Nanobody design against Owenweeksia hongkongensis phosphoribosylpyrophosphate synthetase

The target is phosphoribosylpyrophosphate synthetase from Owenweeksia hongkongensis, and the sequence used may be a single domain of it.

Target sequence: MKLDPPRHDPYSTLEQTKRLLEEKGYTNCFQLSSDGDHIEDKNGHQFGINDVALNGTYRFVNKDNEAEYEVLYALSTNTGVDGFLQDGFGKNSSESINNFLQRVENQEQPR

Starting nanobody, the first parent sequence: EVQLVESGGGVVQPGGSLRLSCVASRISVRNNMMAWYRQTPGNQRDWLATINSGGDTYYADSVKGRFTVSRDNAKNTVYLQMNSLRPEDTALYYCRDNNDDYWGQGTLVTVSS

Co-folded model of the target and the binder:
Amino acid sequence: MKLDPPRHDPYSTLEQTKRLLEEKGYTNCFQLSSDGDHIEDKNGHQFGINDVALNGTYRFVNKDNEAEYEVLYALSTNTGVDGFLQDGFGKNSSESINNFLQRVENQEQPR
Amino acid sequence: EVQLVESGGGVVQPGGSLRLSCVASRISVRNNMMAWYRQTPGNQRDWLATINSGGDTYYADSVKGRFTVSRDNAKNTVYLQMNSLRPEDTALYYCRDNNDDYWGQGTLVTVSS
């Protein structure tokens, strides 16, 4: 069952959600690799499309600046390394992350 | 909803072998990343082995060469073959469906002389 947004607090912040995810074992912070085909942990370990599952998506609008928009993706991997991938602000900063995650989800095609 | 039922646990002497099974329902193991974990009292669950959506397999260093993960799509079942068992392998063994973040109830393995 995929993770849902924090179910009981419409005012949850990005940081509160990270702490909740960490308590559930999502303790690693991922970044998309420069090739766009892998995520990496801080030690440089890479995980390709077949080795990642998307467990939840959490969206945050900054109350002090309505133009700001952040997303956290909760991800699990082939080596038991669970964590999150943060997408930045603005329309154009997300294209490679969206492409990667769409390909991850395509591996999970309906049965 | 998704159900994962592990079986095959039991008591075995050091050096022995067991094969664990994880039968899935309401999902197909063919397209899912499926994993095995184990847990001892008072500790976090330890990742052991994974079979990814493409069929590739991965192992923790502590079990590499001794454990083998596989699946049988016709039976919708994932297996963990455990060889050369050691007392430190004594644990409750769980199957996880990573795609749905679902866990079975576990099957107990005791390795004791």
């Amino acid at each position: 069952m995929k993770l849902d947004p924090p179910r009981h607090d419409p005012y949850s912040t990005l940081e509160q959600t990270k702490r909740l995810l960490e308590e559930k074992g999502y303790t690693n912070c991922f970044q998309l690799s420069s090739d766009g085909d892998h995520i990496e942990d801080k030690n440089g370990h890479q995980f390709g499309i077949n080795d990642v599952a998307l467990n939840g998506t959490y969206r945050f609008v900054n109350k002090d600046n309505e133009a700001e928009y952040e997303v956290l993706y909760a991800l699990s991997t082939n080596t038991g390394v669970d964590g999150f991938l943060q997408d930045g602000f603005g329309k154009n900063s997300s294209e490679s992350i969206n492409n990667f995650l769409q390909r991850v989800e395509n591996q999970e095609q309906p049965r | 909803e998704v159900q994962l039922v592990e079986s095959g646990g039991g008591v075995v002497q050091p050096g022995g072998s067991l094969r664990l099974s994880c039968v899935a329902s309401r999902i197909s193991v063919r397209n899912n990343m499926m994993a095995w974990y184990r847990q001892t009292p008072g500790n976090q669950r330890d990742w052991l082995a994974t079979i990814n959506s493409g069929g590739d397999t991965y192992y923790a260093d502590s079990v590499k060469g001794r454990f083998t993960v596989s699946r049988d799509n016709a039976k919708n079942t994932v297996y963990l073959q455990m060889n050369s068992l050691r007392p430190e392998d004594t644990a409750l063994y769980y199957c996880r469906d990573n795609n749905d973040d679902y866990w079975g109830q576990g099957t107990l393995v005791t390795v004791s002389s």

Every structure described here is a computed model, and every change in binding is a prediction model's estimate for that variant's interface; nothing has been measured. Residues are numbered sequentially along each chain.

The first design combines R96P, N98V and Y102K, all in CDR3. In the parent sequence, R96 forms a salt bridge with the target's D82, on a strand. N98 bonds through its own backbone to the target's N55, while its side chain hydrogen-bonds S76 and the backbone of T77. Y102 only comes near the target's M1. The design ranks far worse, and the parent sequence is kept. The model doesn't place this variant reliably, so its new contacts can't be read. Proline has no charge to offer D82 and valine has no polar group for S76 or T77, which probably matters, but the three mutations can't be separated.

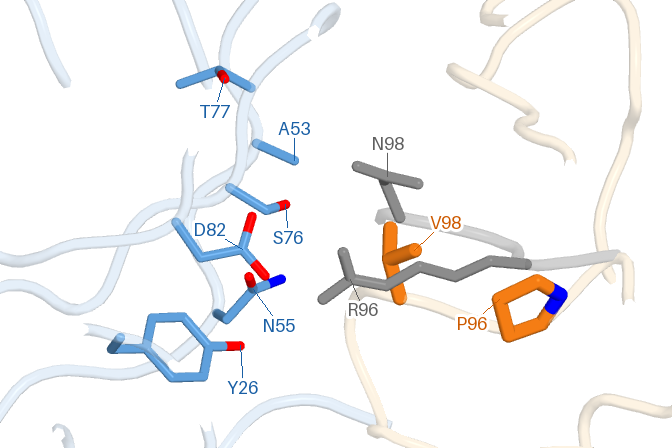
R96P and N98V, with the variant laid onto the earlier design's pose: old side chains gray, new ones orange, and target residues Y26, A53, N55, S76, T77 and D82 blue. These views use one predicted model apiece and draw its polar contacts as dashes; only those that persist from model to model count as bonds in the text.

The next design carries R30S in CDR1 and D101N in CDR3. R30 has no steady contact with the target, whereas D101 hydrogen-bonds the target's Y26, a loop residue. This pair ranks better than the parent sequence, so both mutations are carried forward. N101 keeps the bond to Y26, adds one from its side chain to the backbone of L3, and packs against N55. S30 still touches nothing, though nearby N31 now meets P110. The added contacts of the neutral amide at 101 may contribute, but the gain belongs to the pair.

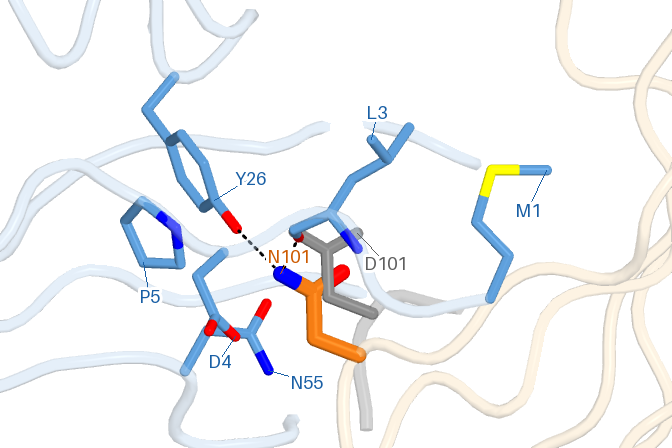
D101N, drawn with target residues M1, L3, D4, P5, Y26 and N55.

I27S is a single mutation in CDR1, at a position where the isoleucine makes no steady contact with the target. It is predicted to be beneficial and joins the parent sequence. S27 doesn't touch the target either. Elsewhere, the side chain of the binder's S53 now hydrogen-bonds both the side chain and the backbone of the target's N50, while N31 loses its packing against P110. Any benefit from residue 27 must therefore be indirect, and the contacts don't show how it arises.

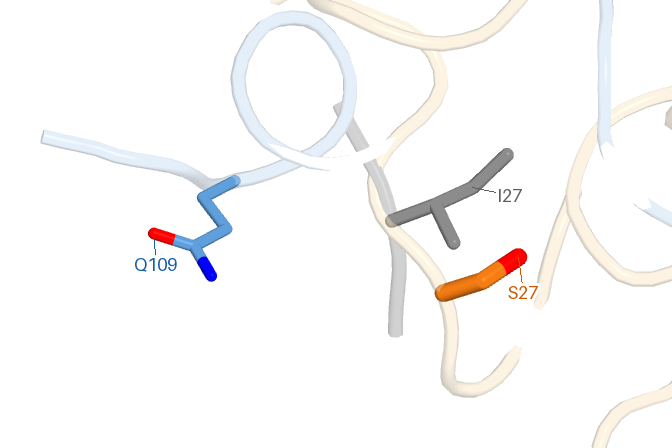
I27S, drawn with target residue Q109.

N32H in CDR1, G54V in CDR2 and D100R in CDR3 come together in the following design. N32 lies near the target's E108 without a firm contact, and neither G54 nor D100 has a steady one. The design ranks better, and all three mutations enter the parent sequence. V54 packs against N50 and R100 forms a salt bridge with E108, but H32 has no steady contact and S53 loses its bond to the N50 side chain. Valine supplies a side chain that glycine lacks, so its new packing is a plausible contributor, though the trio's gain can't be divided.

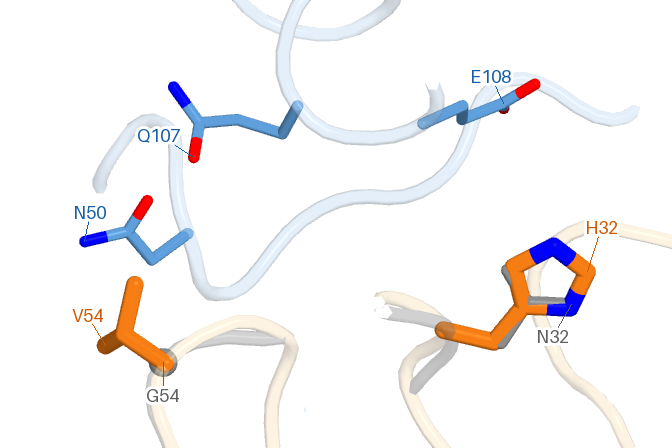
N32H and G54V, drawn with target residues N50, Q107 and E108.

Another set of three is Y58N in CDR2 with N99R and N101L in CDR3. In the parent sequence, Y58 hydrogen-bonds the target's D51 and packs against D51 and N78. N99 packs against E108, and N101 now bonds Y26 and packs against N55. The design ranks worse and isn't kept. N58 is merely close to N78 and T79. R99 adds a salt bridge with E108, and L101 packs against P5 and N55 but gives up the bond to Y26. N98 also loses its bond to S76, while the binder's R45 gains packing against M1. Asparagine is much smaller than tyrosine and leucine can't hydrogen-bond through its side chain, so either loss could outweigh the new salt bridge.

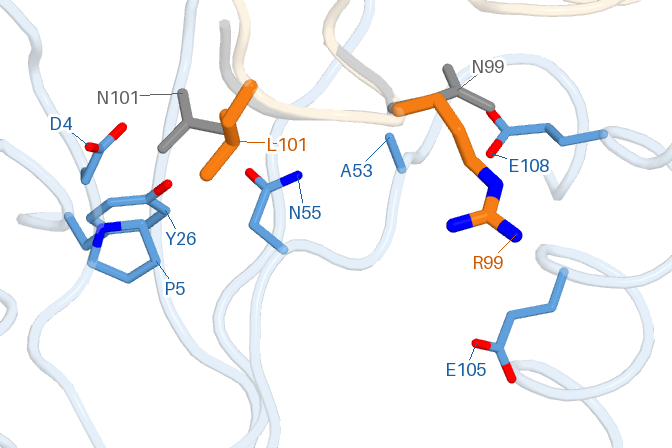
N99R and N101L, drawn with target residues D4, P5, Y26, A53, N55, E105 and E108.

N31Y in CDR1 is tried with N98A and N101D in CDR3. The side chain of N31 hydrogen-bonds the backbone of the target's Q107, N98 has its three bonds to N55, S76 and T77, and N101 bonds Y26 and packs against N55. Together the mutations are predicted to be neutral, and the parent sequence stands. Y31 packs against E108, Q109 and P110. A98 keeps only the bond from its own backbone to N55, while D101 retains the Y26 bond and packs against Y26 and N55. R96 gains hydrogen bonds to Y26 and S76, and M33 reaches S76. These new contacts may offset what alanine's nonpolar side chain gives up.

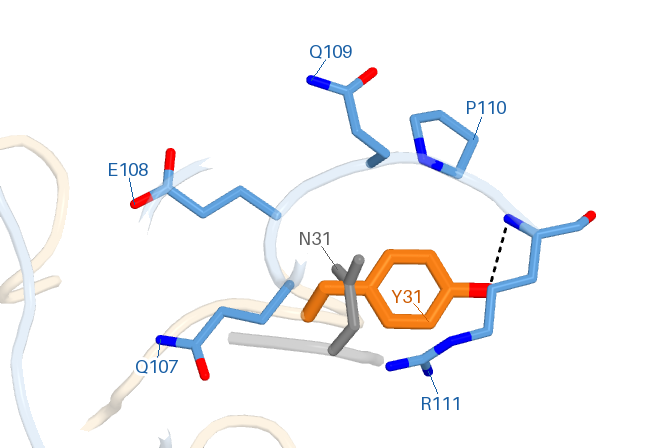
N31Y, drawn with target residues Q107, E108, Q109, P110 and R111.

M33L in CDR1 is paired with Y102E in CDR3. M33 packs against the target's D51, V52, T77 and N78, while Y102 has no steady contact. The pair ranks level with the parent sequence, which is retained. L33 touches the same four residues and E102 touches none; the framework residue W47 gains a side-chain bond to the backbone of N78. Leucine and methionine are both nonpolar and similar in size, which fits the unchanged packing.

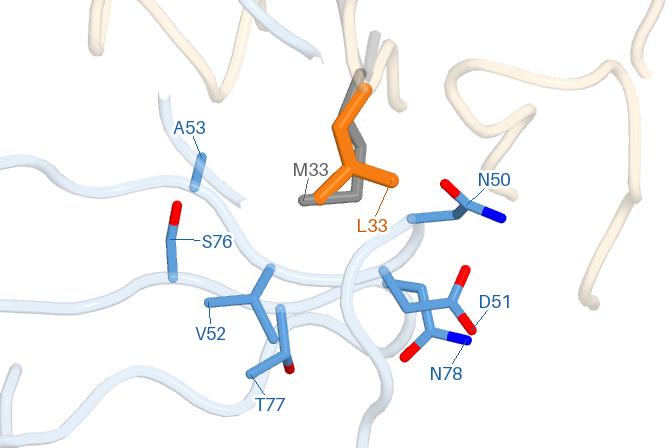
M33L, drawn with target residues N50, D51, V52, A53, S76, T77 and N78.

S53Q in CDR2 joins R100H and N101Y in CDR3. S53 is close to the target's N50 and Q107 without a firm contact, R100 forms its salt bridge with E108, and N101 bonds Y26 and packs against N55. The design ranks far worse and is dropped. The side chain of Q53 bonds the backbone of V52, but H100 has no steady contact. Y101 still packs against N55 without the bond to Y26, and N98 loses S76. N31 gains a side-chain bond to the backbone of Q109. Tyrosine is much larger than asparagine and may fit poorly at 101, but the loss is shared by three mutations.

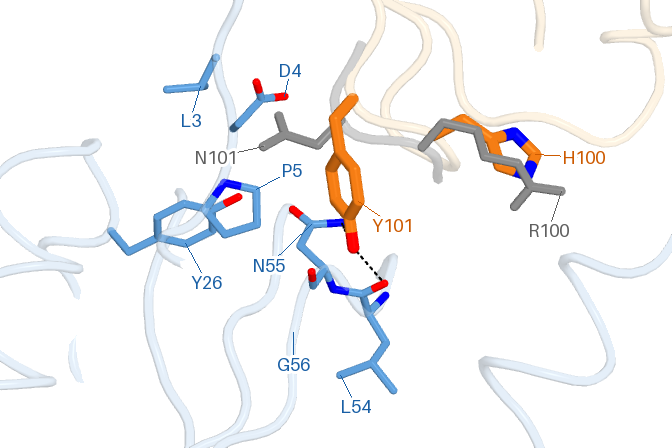
R100H and N101Y, drawn with target residues L3, D4, P5, Y26, L54, N55 and G56.

The next design has N31Y in CDR1, Y58W in CDR2 and Y102F in CDR3. N31 bonds the backbone of the target's Q107, Y58 bonds D51 while packing against D51 and N78, and Y102 is free of steady contact. A large predicted loss follows, and the parent sequence remains. Y31 only comes near Q107, Q109, P110 and R111. W58 packs against N78 and T79 but no longer meets D51, and F102 makes no contact. N52 loses both D51 and N50, and V54 loses N50; N98 gains a bond from its own backbone to S76. The larger tryptophan may disturb its CDR2 neighbors, though no mutation here is isolated.

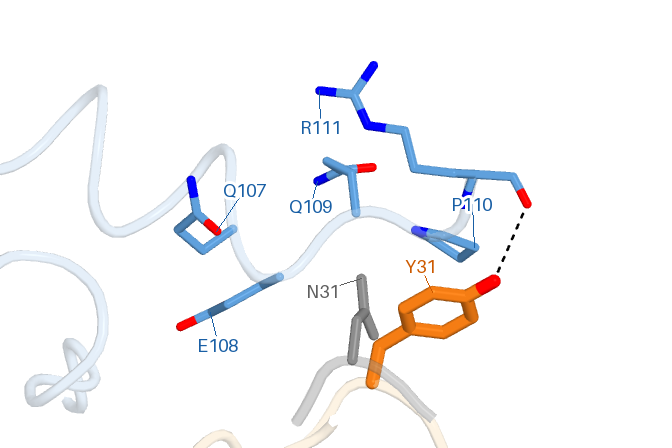
N31Y, drawn with target residues Q107, E108, Q109, P110 and R111.

N31M in CDR1 is combined with R96Y and N101L in CDR3. The parent residues bond the backbone of the target's Q107, bridge to D82, and bond Y26 while packing against N55, respectively. The design ranks far worse and isn't adopted. M31 has no steady contact, Y96 packs against K2 instead of pairing with D82, and L101 packs against P5 and N55. Q44 and W103 pick up contacts with M1 and K2, respectively, while W47 loses its packing against N78 and G80. Tyrosine can't replace arginine's positive charge beside D82, which may explain part of the loss.

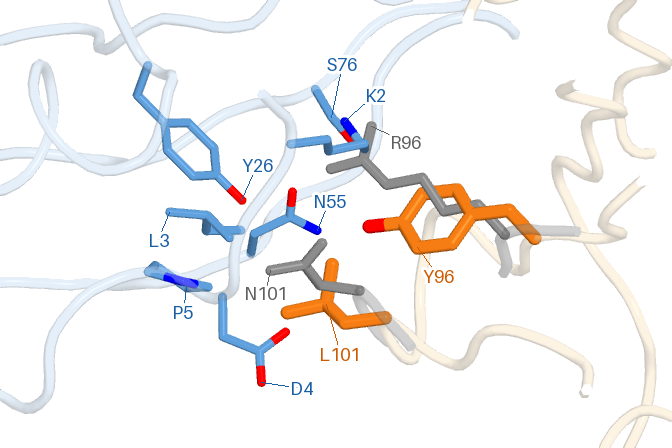
R96Y and N101L, drawn with target residues K2, L3, D4, P5, Y26, N55 and S76.

V54P and Y58L both fall in CDR2. V54 packs against the target's N50, and Y58 bonds D51 while packing against D51 and N78. The pair is predicted to weaken binding, so the parent sequence is unchanged. P54 keeps the N50 contact. L58 packs against N78 and T79 but loses D51. W47 gains a side-chain bond to the backbone of N78, and N98 gains one from its own backbone to S76. Leucine has no hydroxyl with which to hydrogen-bond D51, a likely part of the loss, although V54P could also contribute.

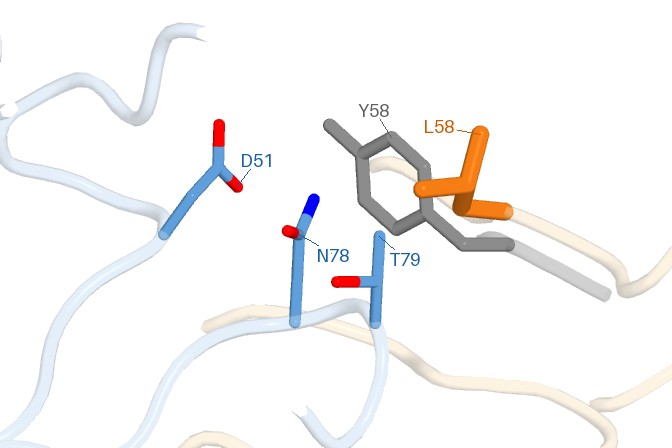
Y58L, drawn with target residues D51, N78 and T79.

R96H tests CDR3 position 96 alone, where the arginine forms the salt bridge with the target's D82. It ranks far worse and is set aside. H96 only comes near K2, and the whole modelled pose shifts. N98 loses its bond to S76, and N101 loses its packing against N55. Histidine is shorter than arginine and mostly uncharged near neutral pH, so it probably can't hold D82 in the same way.

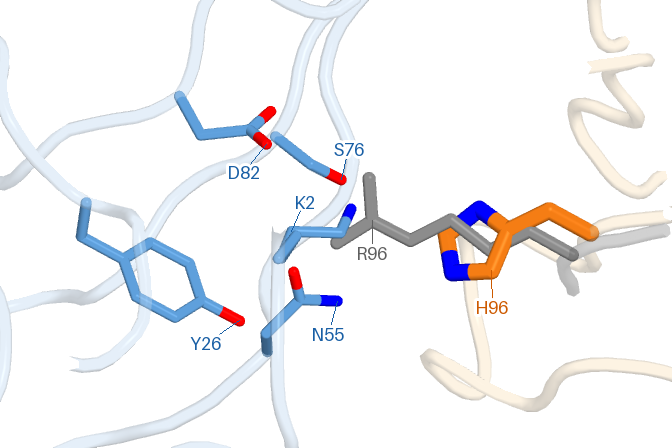
R96H, drawn with target residues K2, Y26, N55, S76 and D82.

N99R and N101V are neighboring CDR3 mutations. N99 packs against the target's E108, while N101 bonds Y26 and packs against N55. Together they rank lower than the parent sequence, which is kept. R99 retains its packing and adds a salt bridge with E108. V101 keeps N55 but not the bond to Y26, and N98 loses S76. Valine's side chain can't hydrogen-bond, so the loss at 101 may outweigh the added charge pair, though the two changes aren't separated.

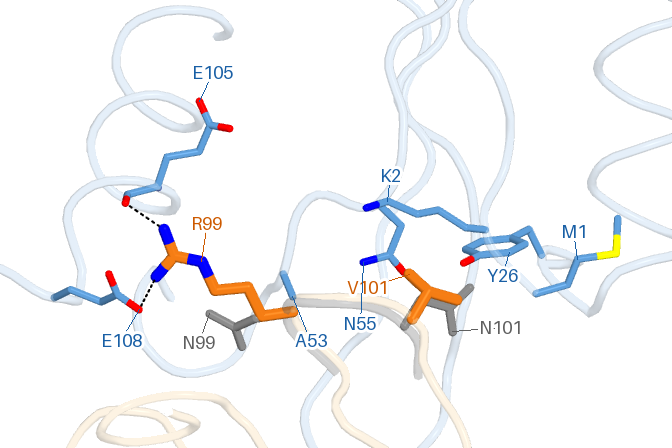
N99R and N101V, drawn with target residues M1, K2, Y26, A53, N55, E105 and E108.

R96F returns to position 96 as a lone mutation, again replacing the arginine that bridges to the target's D82. The change is predicted to be strongly deleterious and is rejected. F96 packs against K2, and N101 moves to K2 as well, giving up Y26 and N55. W47 gains a side-chain bond to the backbone of N78. Phenylalanine is large enough to make contact but has no charge to pair with D82, which likely accounts for much of the loss.

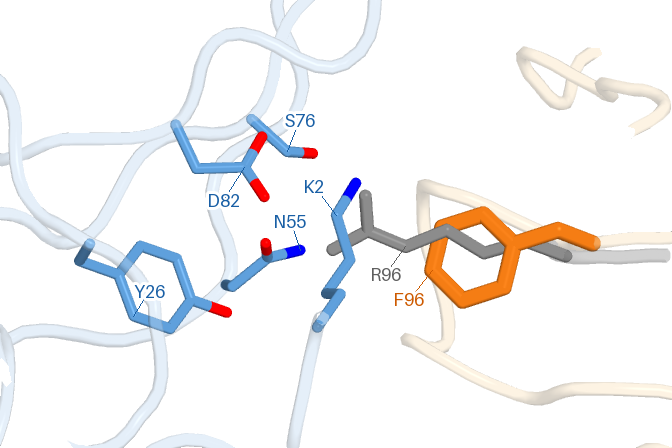
R96F, drawn with target residues K2, Y26, N55, S76 and D82.

N52K in CDR2 comes with Y102I in CDR3. N52 hydrogen-bonds the target's D51 and packs against N50; Y102 has no steady contact. The design ranks worse and isn't carried forward. K52 forms a salt bridge with D51 but loses N50, and I102 touches nothing. Around them, Y58 loses its bond to D51 and gains packing against T79, V54 loses N50, and W47 loses N78. R45 now meets L3, and R96 bonds Y26. The longer, charged lysine may gain its salt bridge at the expense of neighboring contacts.

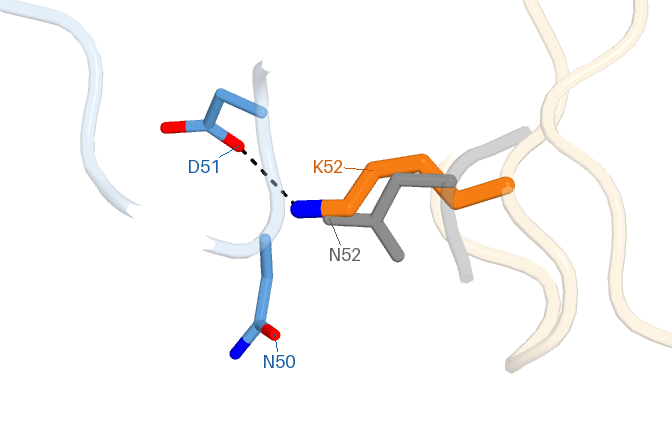
N52K, drawn with target residues N50 and D51.

T50L and N52T are both in CDR2. The side chain of T50 hydrogen-bonds the backbone of the target's N78 and packs against that residue, while N52 bonds D51 and packs against N50. The pair ranks far worse, leaving the parent sequence in place. The model can't settle on a dependable placement, so no new contacts can be described. Leucine can't make threonine's hydrogen bond and is bulkier, a likely problem at 50, but N52T may share the blame.

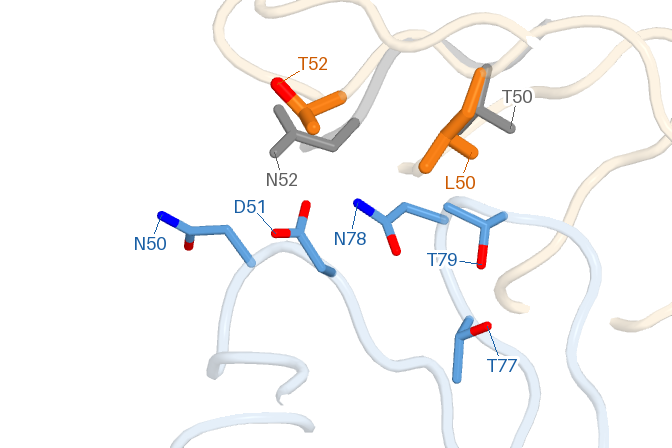
T50L and N52T, with the variant laid onto the earlier design's pose and target residues N50, D51, T77, N78 and T79 drawn.

Y102K is now made alone, at a CDR3 position with no steady contact in the parent sequence. The prediction is neutral, and the mutation isn't adopted. K102 has no steady contact either, while S53 gains packing against the target's Q107. A side chain that doesn't engage the target has little direct interaction to lose, which fits the result.

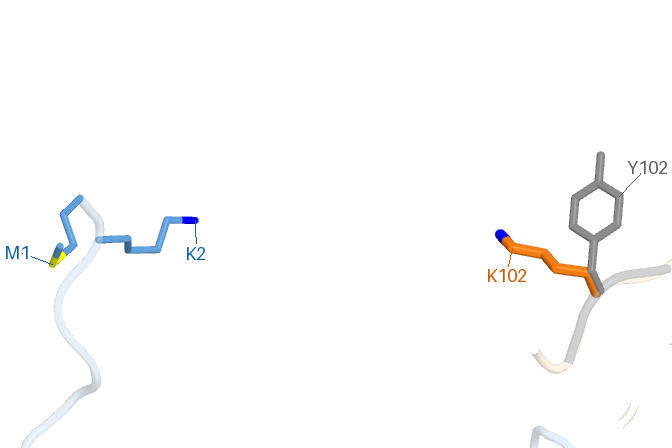
Y102K, drawn with target residues M1 and K2.

T50V is a single mutation in CDR2, where the threonine side chain bonds the backbone of the target's N78 and packs against it. The variant ranks far worse, and T50 is retained. V50 still packs against N78 but has lost the hydrogen bond; N31 gains a side-chain bond to the backbone of Q109. Valine is close to threonine in size but lacks its hydroxyl, so the missing hydrogen bond is the likely reason.

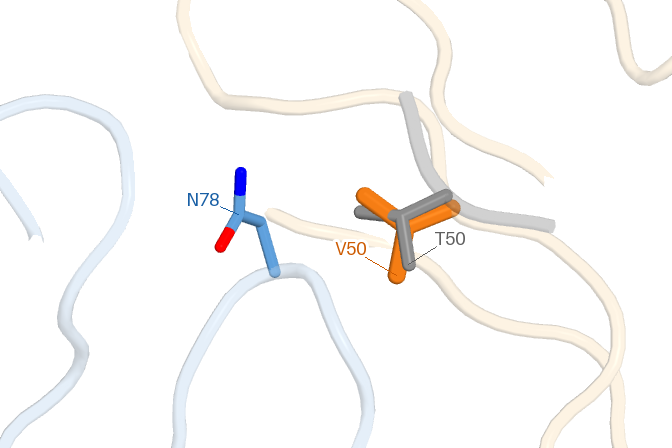
T50V, drawn with target residue N78.

R100L and Y102K are paired in CDR3. R100 forms a salt bridge with the target's E108, and Y102 has no steady contact. The pair is predicted to be neutral, so the parent sequence stays as it is. Neither L100 nor K102 has a steady contact. Since Y102K alone is also neutral, the salt bridge at 100 appears to add little in this setting, perhaps because N99 still packs against E108.

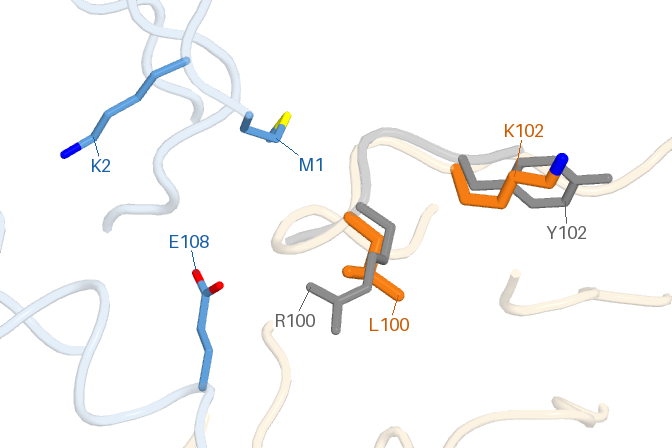
R100L and Y102K, drawn with target residues M1, K2 and E108.

The best design overall is the parent sequence carrying R30S, D101N, I27S, N32H, G54V and D100R. It ranks far better than the starting nanobody, and its modelled interface is confident.

Final nanobody sequence: EVQLVESGGGVVQPGGSLRLSCVASRSSVSNHMMAWYRQTPGNQRDWLATINSVGDTYYADSVKGRFTVSRDNAKNTVYLQMNSLRPEDTALYYCRDNNRNYWGQGTLVTVSS

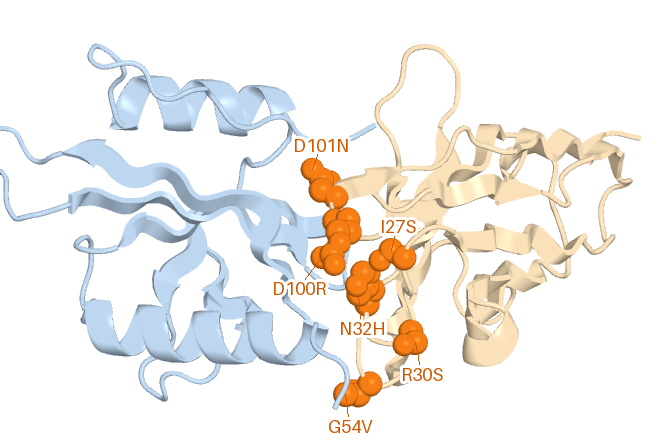
The whole final complex, with the target pale blue, the binder pale orange, and the side chains that differ from the start shown as orange spheres.

What this target appears to want, as far as the predictions go, is a few exact polar contacts supported by close packing. The clearest requirement is arginine at 96, facing D82. Histidine and phenylalanine each rank far worse there on their own, and the designs containing proline or tyrosine do too. Position 50 favors threonine, small and able to hydrogen-bond the backbone of N78; valine alone keeps the packing but still ranks far worse.

Elsewhere in CDR2, the predictions favor keeping Y58, which combines an aromatic ring with a hydroxyl near D51 and N78, and N52, a compact polar residue beside N50 and D51. Every design that changes either one ranks lower, but always alongside another mutation. V54 adds packing against N50 and belongs to a beneficial trio, though its own share is unknown.

In CDR3, a small polar residue looks best at 101, near Y26 and N55. Leucine, valine and tyrosine appear only in designs that rank lower, whereas aspartate appears in a neutral one; all came with other changes. The side-chain bonds of N98 are less certain: a set with valine ranks far worse, but one with alanine is neutral. Adding arginine at 99 to reach E108 isn't favored in either combination tried, and the salt bridge from R100 seems dispensable.

Other positions are more forgiving. A nonpolar side chain suits 33, where leucine matches methionine in a neutral pair, and 102 tolerates lysine. I27S shows that a residue away from the interface can still shift the prediction. The main things to avoid are losing the positive charge at 96, losing the hydroxyl at 50, and assuming that a new salt bridge will make up for contacts lost around it.